# Minibinder variants against the repressor YtrA

The binder covered a surface of the HTH-type transcriptional repressor YtrA made up of helices, short strands and their connecting loops. Several arginines lay across this surface, among acidic, polar and small nonpolar residues. Every structure and binding outcome described here was computed by a prediction model, and none was measured in an experiment.

Target sequence: MANDFSSNVPIYIQIMNDVKLKIVAGVWEPGQRLQSVRDLAVEFSVNPNTMQRALAELERDGLLYTERTSGRYVAQDHQKILKARSEMARQYTDNYYDAMEKLGYKRDEVIYIVTNKLDLIKGEGSNG

Starting binder, 69 residues: DRERRFRRYTRRAERLADALLEEGDISFDYAFDQVYLLLDALGATDDDADDVSEWFFENYEDRFPSGRR

A model of the two together, with the target as the first chain:
Amino acid sequence: MANDFSSNVPIYIQIMNDVKLKIVAGVWEPGQRLQSVRDLAVEFSVNPNTMQRALAELERDGLLYTERTSGRYVAQDHQKILKARSEMARQYTDNYYDAMEKLGYKRDEVIYIVTNKLDLIKGEGSNG
Amino acid sequence: DRERRFRRYTRRAERLADALLEEGDISFDYAFDQVYLLLDALGATDDDADDVSEWFFENYEDRFPSGRR
């Protein structure tokens, strides 16, 4: 098995997120030509129609575009790429705060932990 | 009823594909994208679009250039 996909999220969304990360991180550069749908489907170990669905949604979001004769490319619109990066960062941050809240941390405690990169401070009498 | 929708959508996809083949020099990736957008415009459900897309890939991939030109 080449790739492990979560069973909780549709496979095409997981592909979208992986591709979006490559774009916003610059692994796939603006204007870069993508592999064919078939080659990408092989690389991701997914059905070609699932791959196409993910790519079509990314094109709808403006992160990819398709030329009639030569295929698909990473968008050159830096604003859309920066917007995608910011949205991903916001989502990661929200997920982190939600998880920490479930552990019982207040927002100010979470901010302190992130800023100082500290472990749990609760039970501060451990060195008493 | 799913089979009737499938036949209806594939007939429309065939007309689009034939027109693109007549145009010439169209990459498969572009043609596949155009079929997917057609299905979306027609209001196809996700399941219907998956069925037609799978059929299109299997029946049309070899009829278009690889998209490397």
């Amino acid at each position: 098995m080449a790739n492990d996909f979560s069973s909780n999220v549709p496979i095409y969304i997981q592909i979208m997120n992986d591709v979006k990360l490559k774009i916003v991180a610059g692994v796939w550069e603006p204007g870069q030509r993508l592999q064919s749908v078939r080659d990408l489907a092989v690389e991701f170990s997914v059905n070609p129609n699932t791959m196409q669905r993910a790519l079509a949604e990314l094109e709808r979001d403006g992160l990819l575009y398709t030329e009639r004769t030569s295929g698909r490319y990473v968008a050159q619109d830096h604003q859309k790429i920066l917007k995608a990066r910011s949205e991903m960062a916001r989502q990661y941050t929200d997920n982190y705060y939600d998880a920490m809240e479930k552990l019982g941390y207040k927002r100010d405690e979470v901010i302190y932990i992130v800023t100082n990169k500290l472990d749990l401070i609760k039970g501060e009498g451990s060195n008493g | 009823d799913r089979e009737r929708r499938f036949r209806r959508y594939t007939r429309r996809a065939e007309r689009l594909a034939d027109a693109l083949l007549e145009e010439g020099d169209i990459s498969f990736d572009y043609a596949f994208d155009q079929v997917y957008l057609l299905l979306d415009a027609l209001g196809a459900t996700d399941d219907d679009a998956d069925d037609v897309s799978e059929w299109f890939f299997e029946n049309y991939e070899d009829r278009f250039p690889s998209g490397r030109r």

The binder met the target mainly through its second and third helices and the loop after its first. Each variant was made from, and compared with, the parent sequence, meaning the best design up to that point.

## D33L/D46E

Given D33L/D46E, the binder was predicted to bind far better. In the second helix, the binder's Asp33 had formed a salt bridge with the target's Arg72 but also sat near the like-charged Glu59. Leucine instead packed against the target's Gln52 and Thr66, plausibly relieving repulsion while burying nonpolar surface. In the third helix, Glu46 kept the salt bridge to the target's Arg53. Both mutations entered the parent sequence.

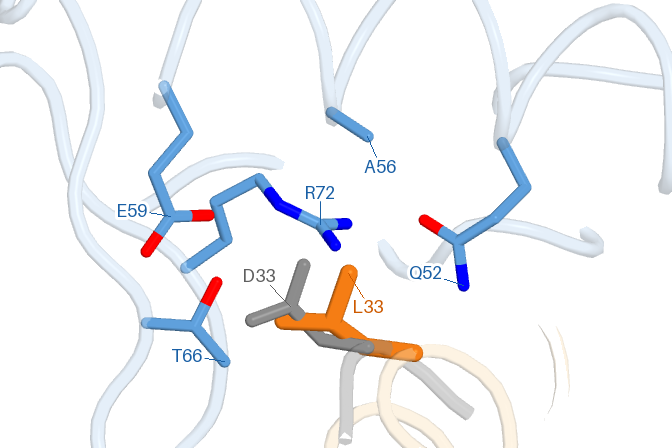
D33L near the target's Gln52, Glu59, Thr66 and Arg72, with the old side chain gray, the new one orange and target residues blue. Throughout, dashed lines are the polar contacts of just the one model drawn; some don't hold up in repeat predictions, and the text doesn't count them.

## I26V/S27P/L33S/R69L

Probably, I26V/S27P/L33S/R69L left the binder holding the target less tightly. The binder's Ser27 had hydrogen-bonded to the backbone of the target's Arg68. Proline, which has no amide hydrogen to donate, lost that pairing and only rested against the target's Thr69. The smaller Val26 and Ser33 gave up most of their predecessors' packing, and Leu69, at the binder's tail, merely grazed the target's Arg33. Any of these losses could have mattered, and the parent sequence stood.

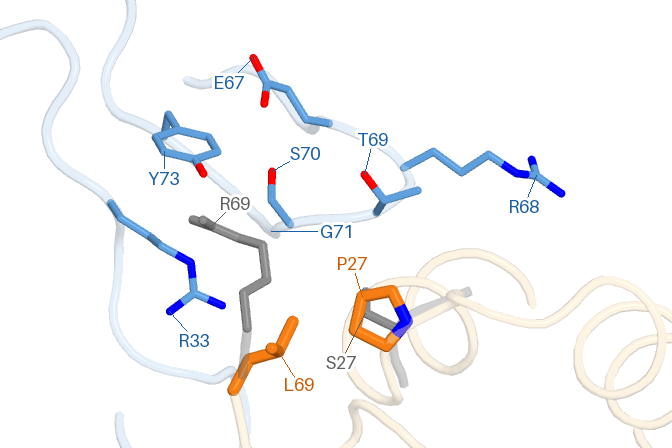
S27P and R69L with the target's Arg33, Arg68, Thr69 and Ser70.

## D25M/E61D

D25M/E61D appeared detrimental to predicted binding and was discarded. The binder's Glu61, in the third helix, had lain against the target's Arg38 and formed a salt bridge with it. Aspartate kept the charge but, one carbon shorter, hardly reached the arginine. Loop position 25 stayed at the margin of the interface, so the lost bridge seemed the likelier cause.

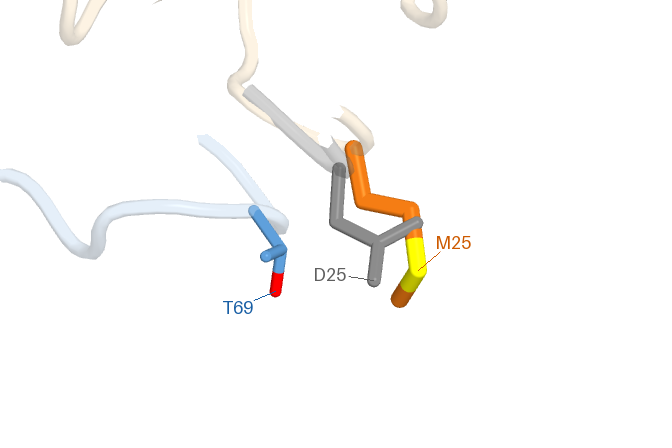
D25M beside the target's Thr69.

## G24A/R69E

G24A/R69E tended to leave modelled binding alone, and the parent sequence was retained. The binder's Ala24 only brushed the target's Thr69, while its residue 69 made no lasting contact with either charge. Neither position seemed to contribute much.

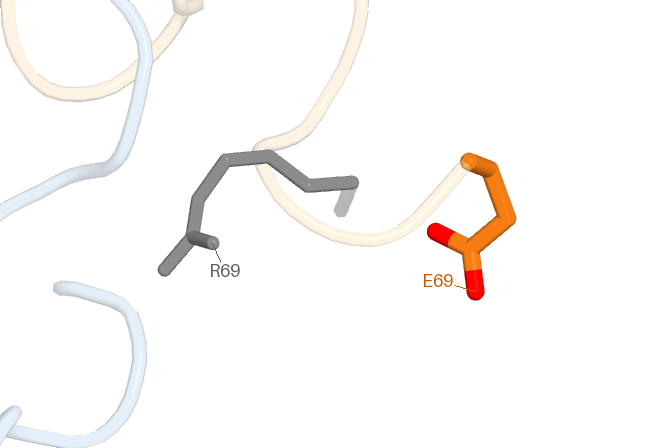
R69E, with the old binder laid onto the new pose and no target residue close enough to draw.

## E23W/E61W

For E23W/E61W, the model returned impaired binding. The binder's Glu23, in the first helix, and Glu61 had formed salt bridges with the target's Arg68 and Arg38, respectively. Trp23 found no stable contact, and Trp61 only packed against Arg38. Aromatic rings can stack on arginine, but here they apparently did not make up for the charge pairs. Neither was kept.

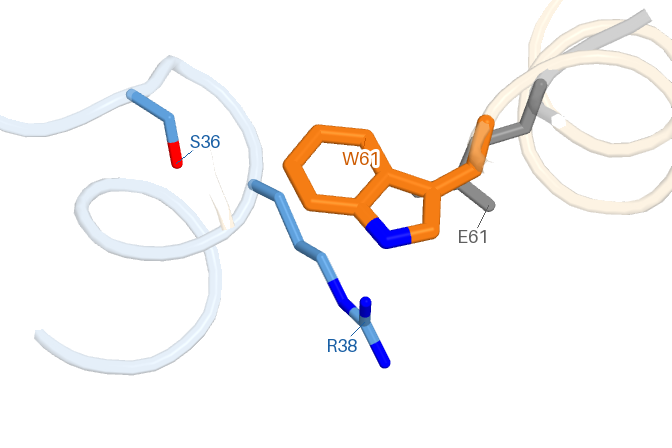
E61W next to the target's Ser36 and Arg38.

## E46Q/S53D/F57Y/E61L

With E46Q/S53D/F57Y/E61L in its third helix, the binder was expected to bind far worse. Gln46 reduced the salt bridge with the target's Arg53 to a hydrogen bond and packing, and Leu61 touched the target's Arg38 without pairing with its charge. Asp53 lost serine's hydrogen bond to the target's Asn49, while Tyr57 packed on the target's Arg38 and Pro48 as phenylalanine had. Neutralizing the glutamates was a plausible cause, though not an isolated one. The variant was dropped.

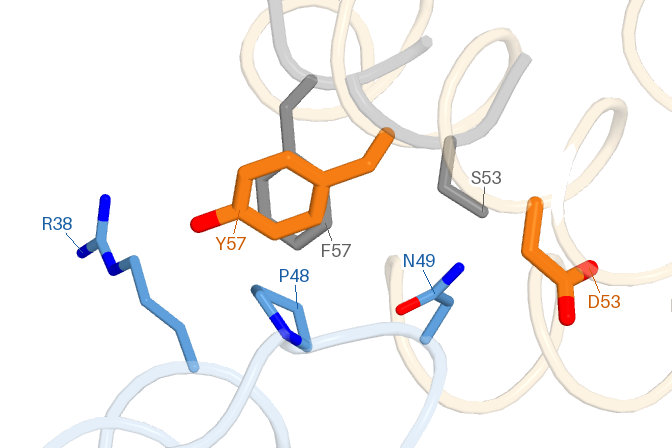
F57Y and S53D facing the target's Arg38, Pro48 and Asn49.

## D25Y/E46D

In the prediction, D25Y/E46D left the binder attached about as tightly, and the parent sequence stayed. The binder's Tyr25 remained peripheral, and Asp46 still bridged to the target's Arg53. Either acid therefore seemed to serve at 46, which suggested that Leu33 had supplied most of the first variant's gain.

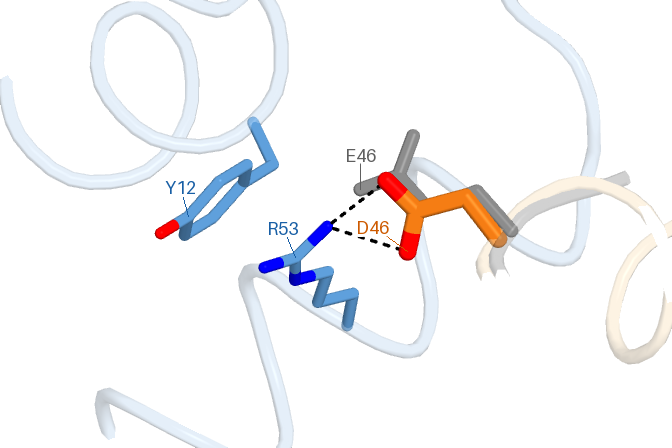
E46D with the target's Tyr12 and Arg53.

## F32S/E46K/D50N/R68V

F32S/E46K/D50N/R68V appeared severely detrimental to computed binding. The binder's Phe32, in the second helix, had covered the target's Val37, Pro48 and Gln52, and serine was too small to replace it. Lys46 set a positive charge beside the target's Arg53 where a salt bridge had been. Asn50 preserved a hydrogen bond to the target's Asn49, and the binder's Val68 gained packing on the target's Arg33. Lost packing and charge repulsion probably both contributed, and nothing was carried forward.

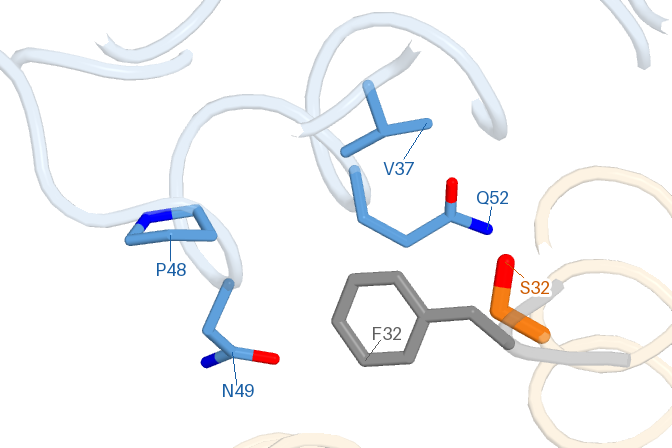
F32S against the target's Val37, Pro48, Asn49 and Gln52.

## S27G/D29N

S27G/D29N tended to worsen predicted binding greatly and was not adopted. The model could not place this variant reliably, so its contacts could not be read. In the parent sequence, the binder's Ser27 had paired with the backbone of the target's Arg68, and Asp29 had hydrogen-bonded to the backbone of the target's Val37. Glycine may have loosened the loop, and neutral asparagine may have been a weaker hydrogen-bond acceptor.

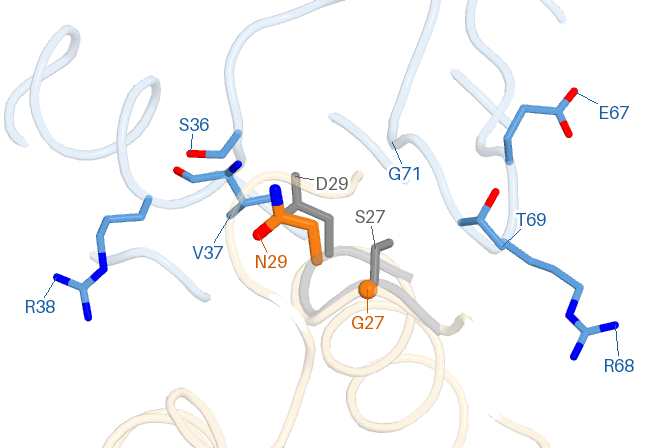
D29N and S27G laid onto the earlier design's pose, near the target's Ser36, Val37, Arg68 and Thr69.

## D25G/S27M/F32L/S53I

The model's output for D25G/S27M/F32L/S53I was improved binding. The binder's Met27 gave up serine's side-chain hydrogen bond but kept the backbone pairing with the target's Arg68, and it packed against the target's Ser70 as well as Thr69. Leu32 still covered the target's Val37 and Gln52, Ile53 lay on the target's Asn49 without a hydrogen bond, and Gly25 stayed marginal. Elsewhere, the binder's Tyr36 gained a hydrogen bond to the target's Glu57 but lost its packing on Gln52. No single mutation could be credited, and all four joined the parent sequence.

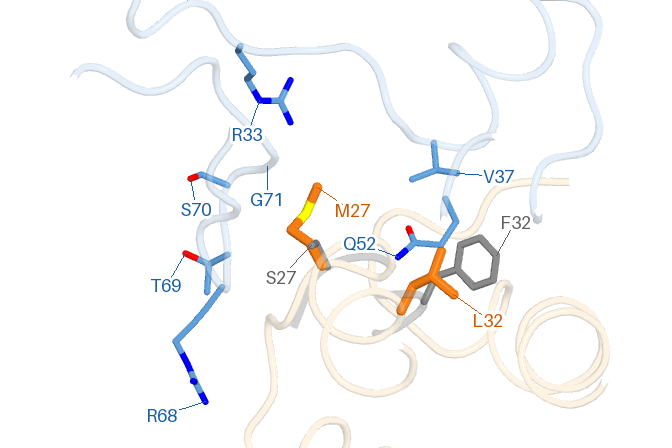
S27M and F32L among the target's Val37, Gln52, Arg68, Thr69 and Ser70.

## I26L/E61Q

Once given I26L/E61Q, the binder was predicted to bind far worse. Its Leu26 packed on the target's Arg68 as isoleucine had. Gln61, nearly the same shape as glutamate, could only hydrogen-bond to the target's Arg38. This pointed to the importance of the charge at 61, although a subtler effect of leucine on the loop could not be excluded. The parent sequence was unchanged.

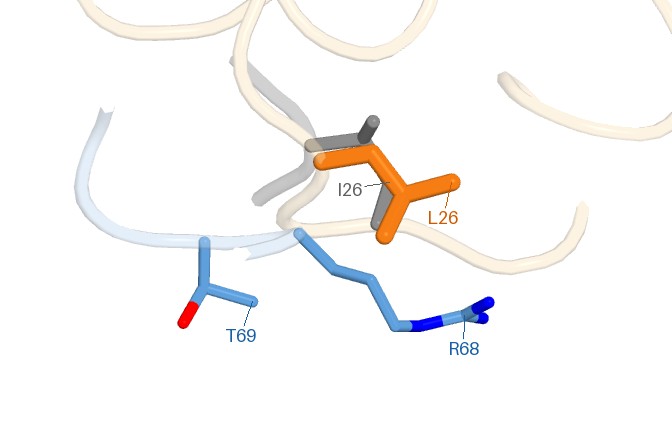
I26L alongside the target's Arg68 and Thr69.

## Y30F/L37E

Most likely, Y30F/L37E left the binder holding on just about as tightly. In the second helix, Phe30 retained the ring's packing on the target's Thr66, Glu67 and Arg68 but lost the hydrogen bond to Arg68. Glu37 formed a salt bridge with the target's Arg60, which leucine had scarcely reached. The changes may have offset each other, or both may have been minor. Neither was kept.

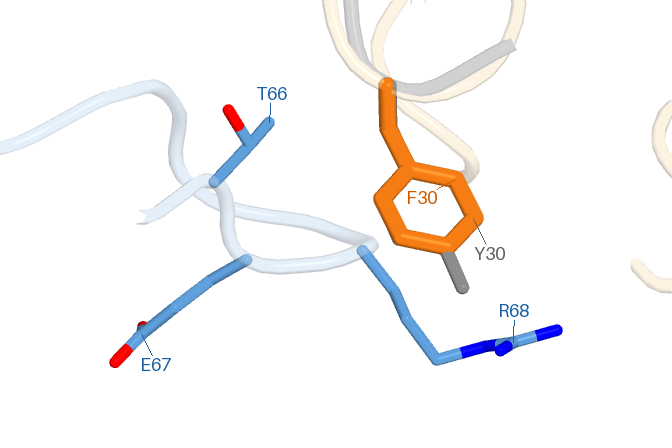
Y30F over the target's Thr66, Glu67 and Arg68.

## G25D/L32F/E46K/E61Y

G25D/L32F/E46K/E61Y appeared strongly detrimental to modelled binding and was set aside. The binder's Asp25 and Phe32 restored earlier residues with little change in contacts. Lys46 lost hold of the target's Arg53, and Tyr61 exchanged the salt bridge to the target's Arg38 for a hydrogen bond. Removing these acids was again the likeliest explanation.

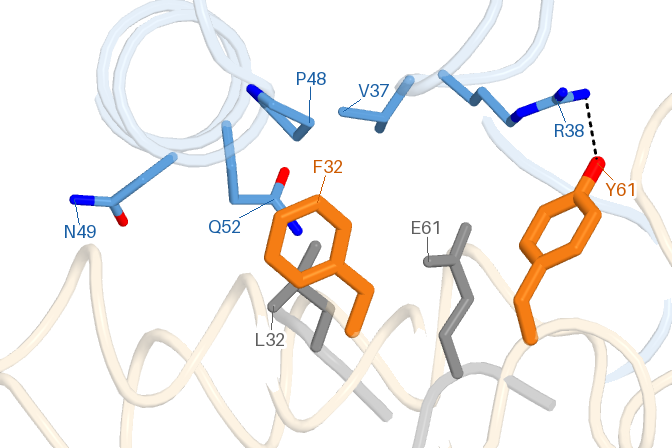
L32F and E61Y near the target's Val37, Arg38 and Gln52.

## E23R/R69L

E23R/R69L tended to weaken computed binding, so the parent sequence stood. The binder's Arg23 turned a salt bridge with the target's Arg68 into a meeting of like charges, and the binder's Tyr30 lost its hydrogen bond to the same arginine. Leu69 gained packing on the target's Arg33 and Gln35, apparently too little to compensate.

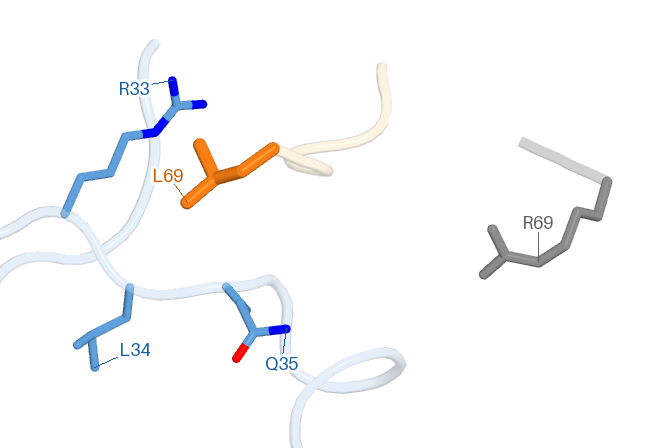
R69L by the target's Arg33, Leu34 and Gln35, with the old binder laid onto the new pose.

## L33Y/R68W

For L33Y/R68W, the model reported poorer binding. The binder's Leu33 had by now settled against the target's Ala56 and Glu59, and tyrosine touched the same residues. Its bulk may have disturbed the neighboring Tyr36, which lost its packing on the target's Arg53. At the binder's tail, Trp68 gave up a salt bridge to the target's Asp39. The effects could not be separated, and neither mutation was retained.

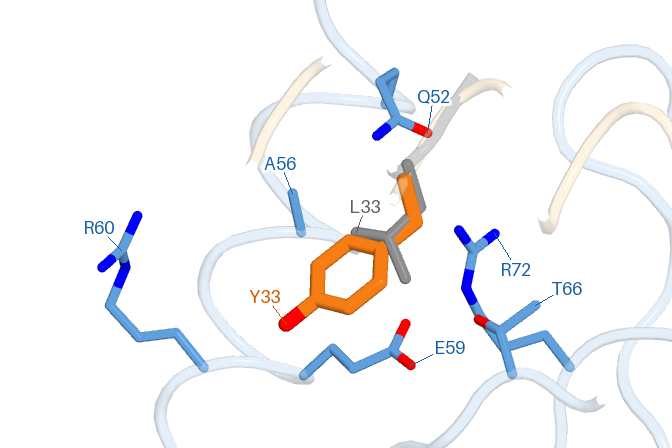
L33Y among the target's Gln52, Ala56, Glu59 and Arg72.

## Y9F/L37F

With Y9F/L37F, the binder was expected to bind better. Its Phe37 packed against the target's Arg60, which leucine had only skimmed, possibly allowing a cation–π interaction. Position 9, in the first helix, made no persistent target contact before or after. Phe37 was thus the likelier contributor, though an effect of Phe9 on the fold remained possible. Both were carried forward.

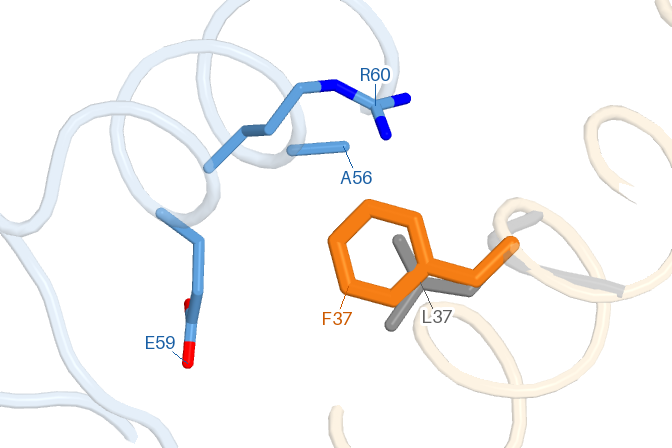
L37F beside the target's Ala56, Glu59 and Arg60.

## The final design

The best design overall combined Y9F/D25G/S27M/F32L/D33L/L37F/D46E/S53I. It had a confidently modelled interface and was predicted to bind far better than the starting binder.

Final sequence: DRERRFRRFTRRAERLADALLEEGGIMFDYALLQVYFLLDALGATEDDADDVIEWFFENYEDRFPSGRR

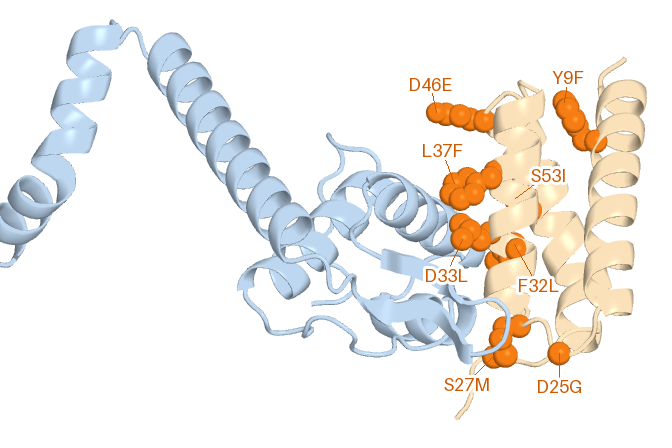
The final complex, with the target pale blue, the binder pale orange and side chains that differ from the start as orange spheres.

## What the target wanted from a binder

The predictions favored acids facing the target's arginines: binder Glu23 opposite Arg68, either acid at 46 opposite Arg53, and Glu61 opposite Arg38. Every variant that replaced Glu61 fared worse, even with aspartate, although each carried other mutations. The binder's Asp40, paired with the target's Arg60, was never varied.

Between these charges, the predictions favored nonpolar packing in the binder's second helix: leucine or phenylalanine at 32 over the target's Val37, leucine at 33 beside the target's Glu59, and phenylalanine at 37 against the target's Arg60. The best design also kept an aromatic ring at 30, Ile26, Asp29, and a residue at 27 able to pair with the backbone of the target's Arg68.

The choices to avoid, judged from combined mutations, were neutral or positive residues at 23, 46 and 61, serine at 32 or 33, aspartate at 33, and proline or glycine at 27. Binder positions 24, 25 and 69 seemed to offer little predicted gain.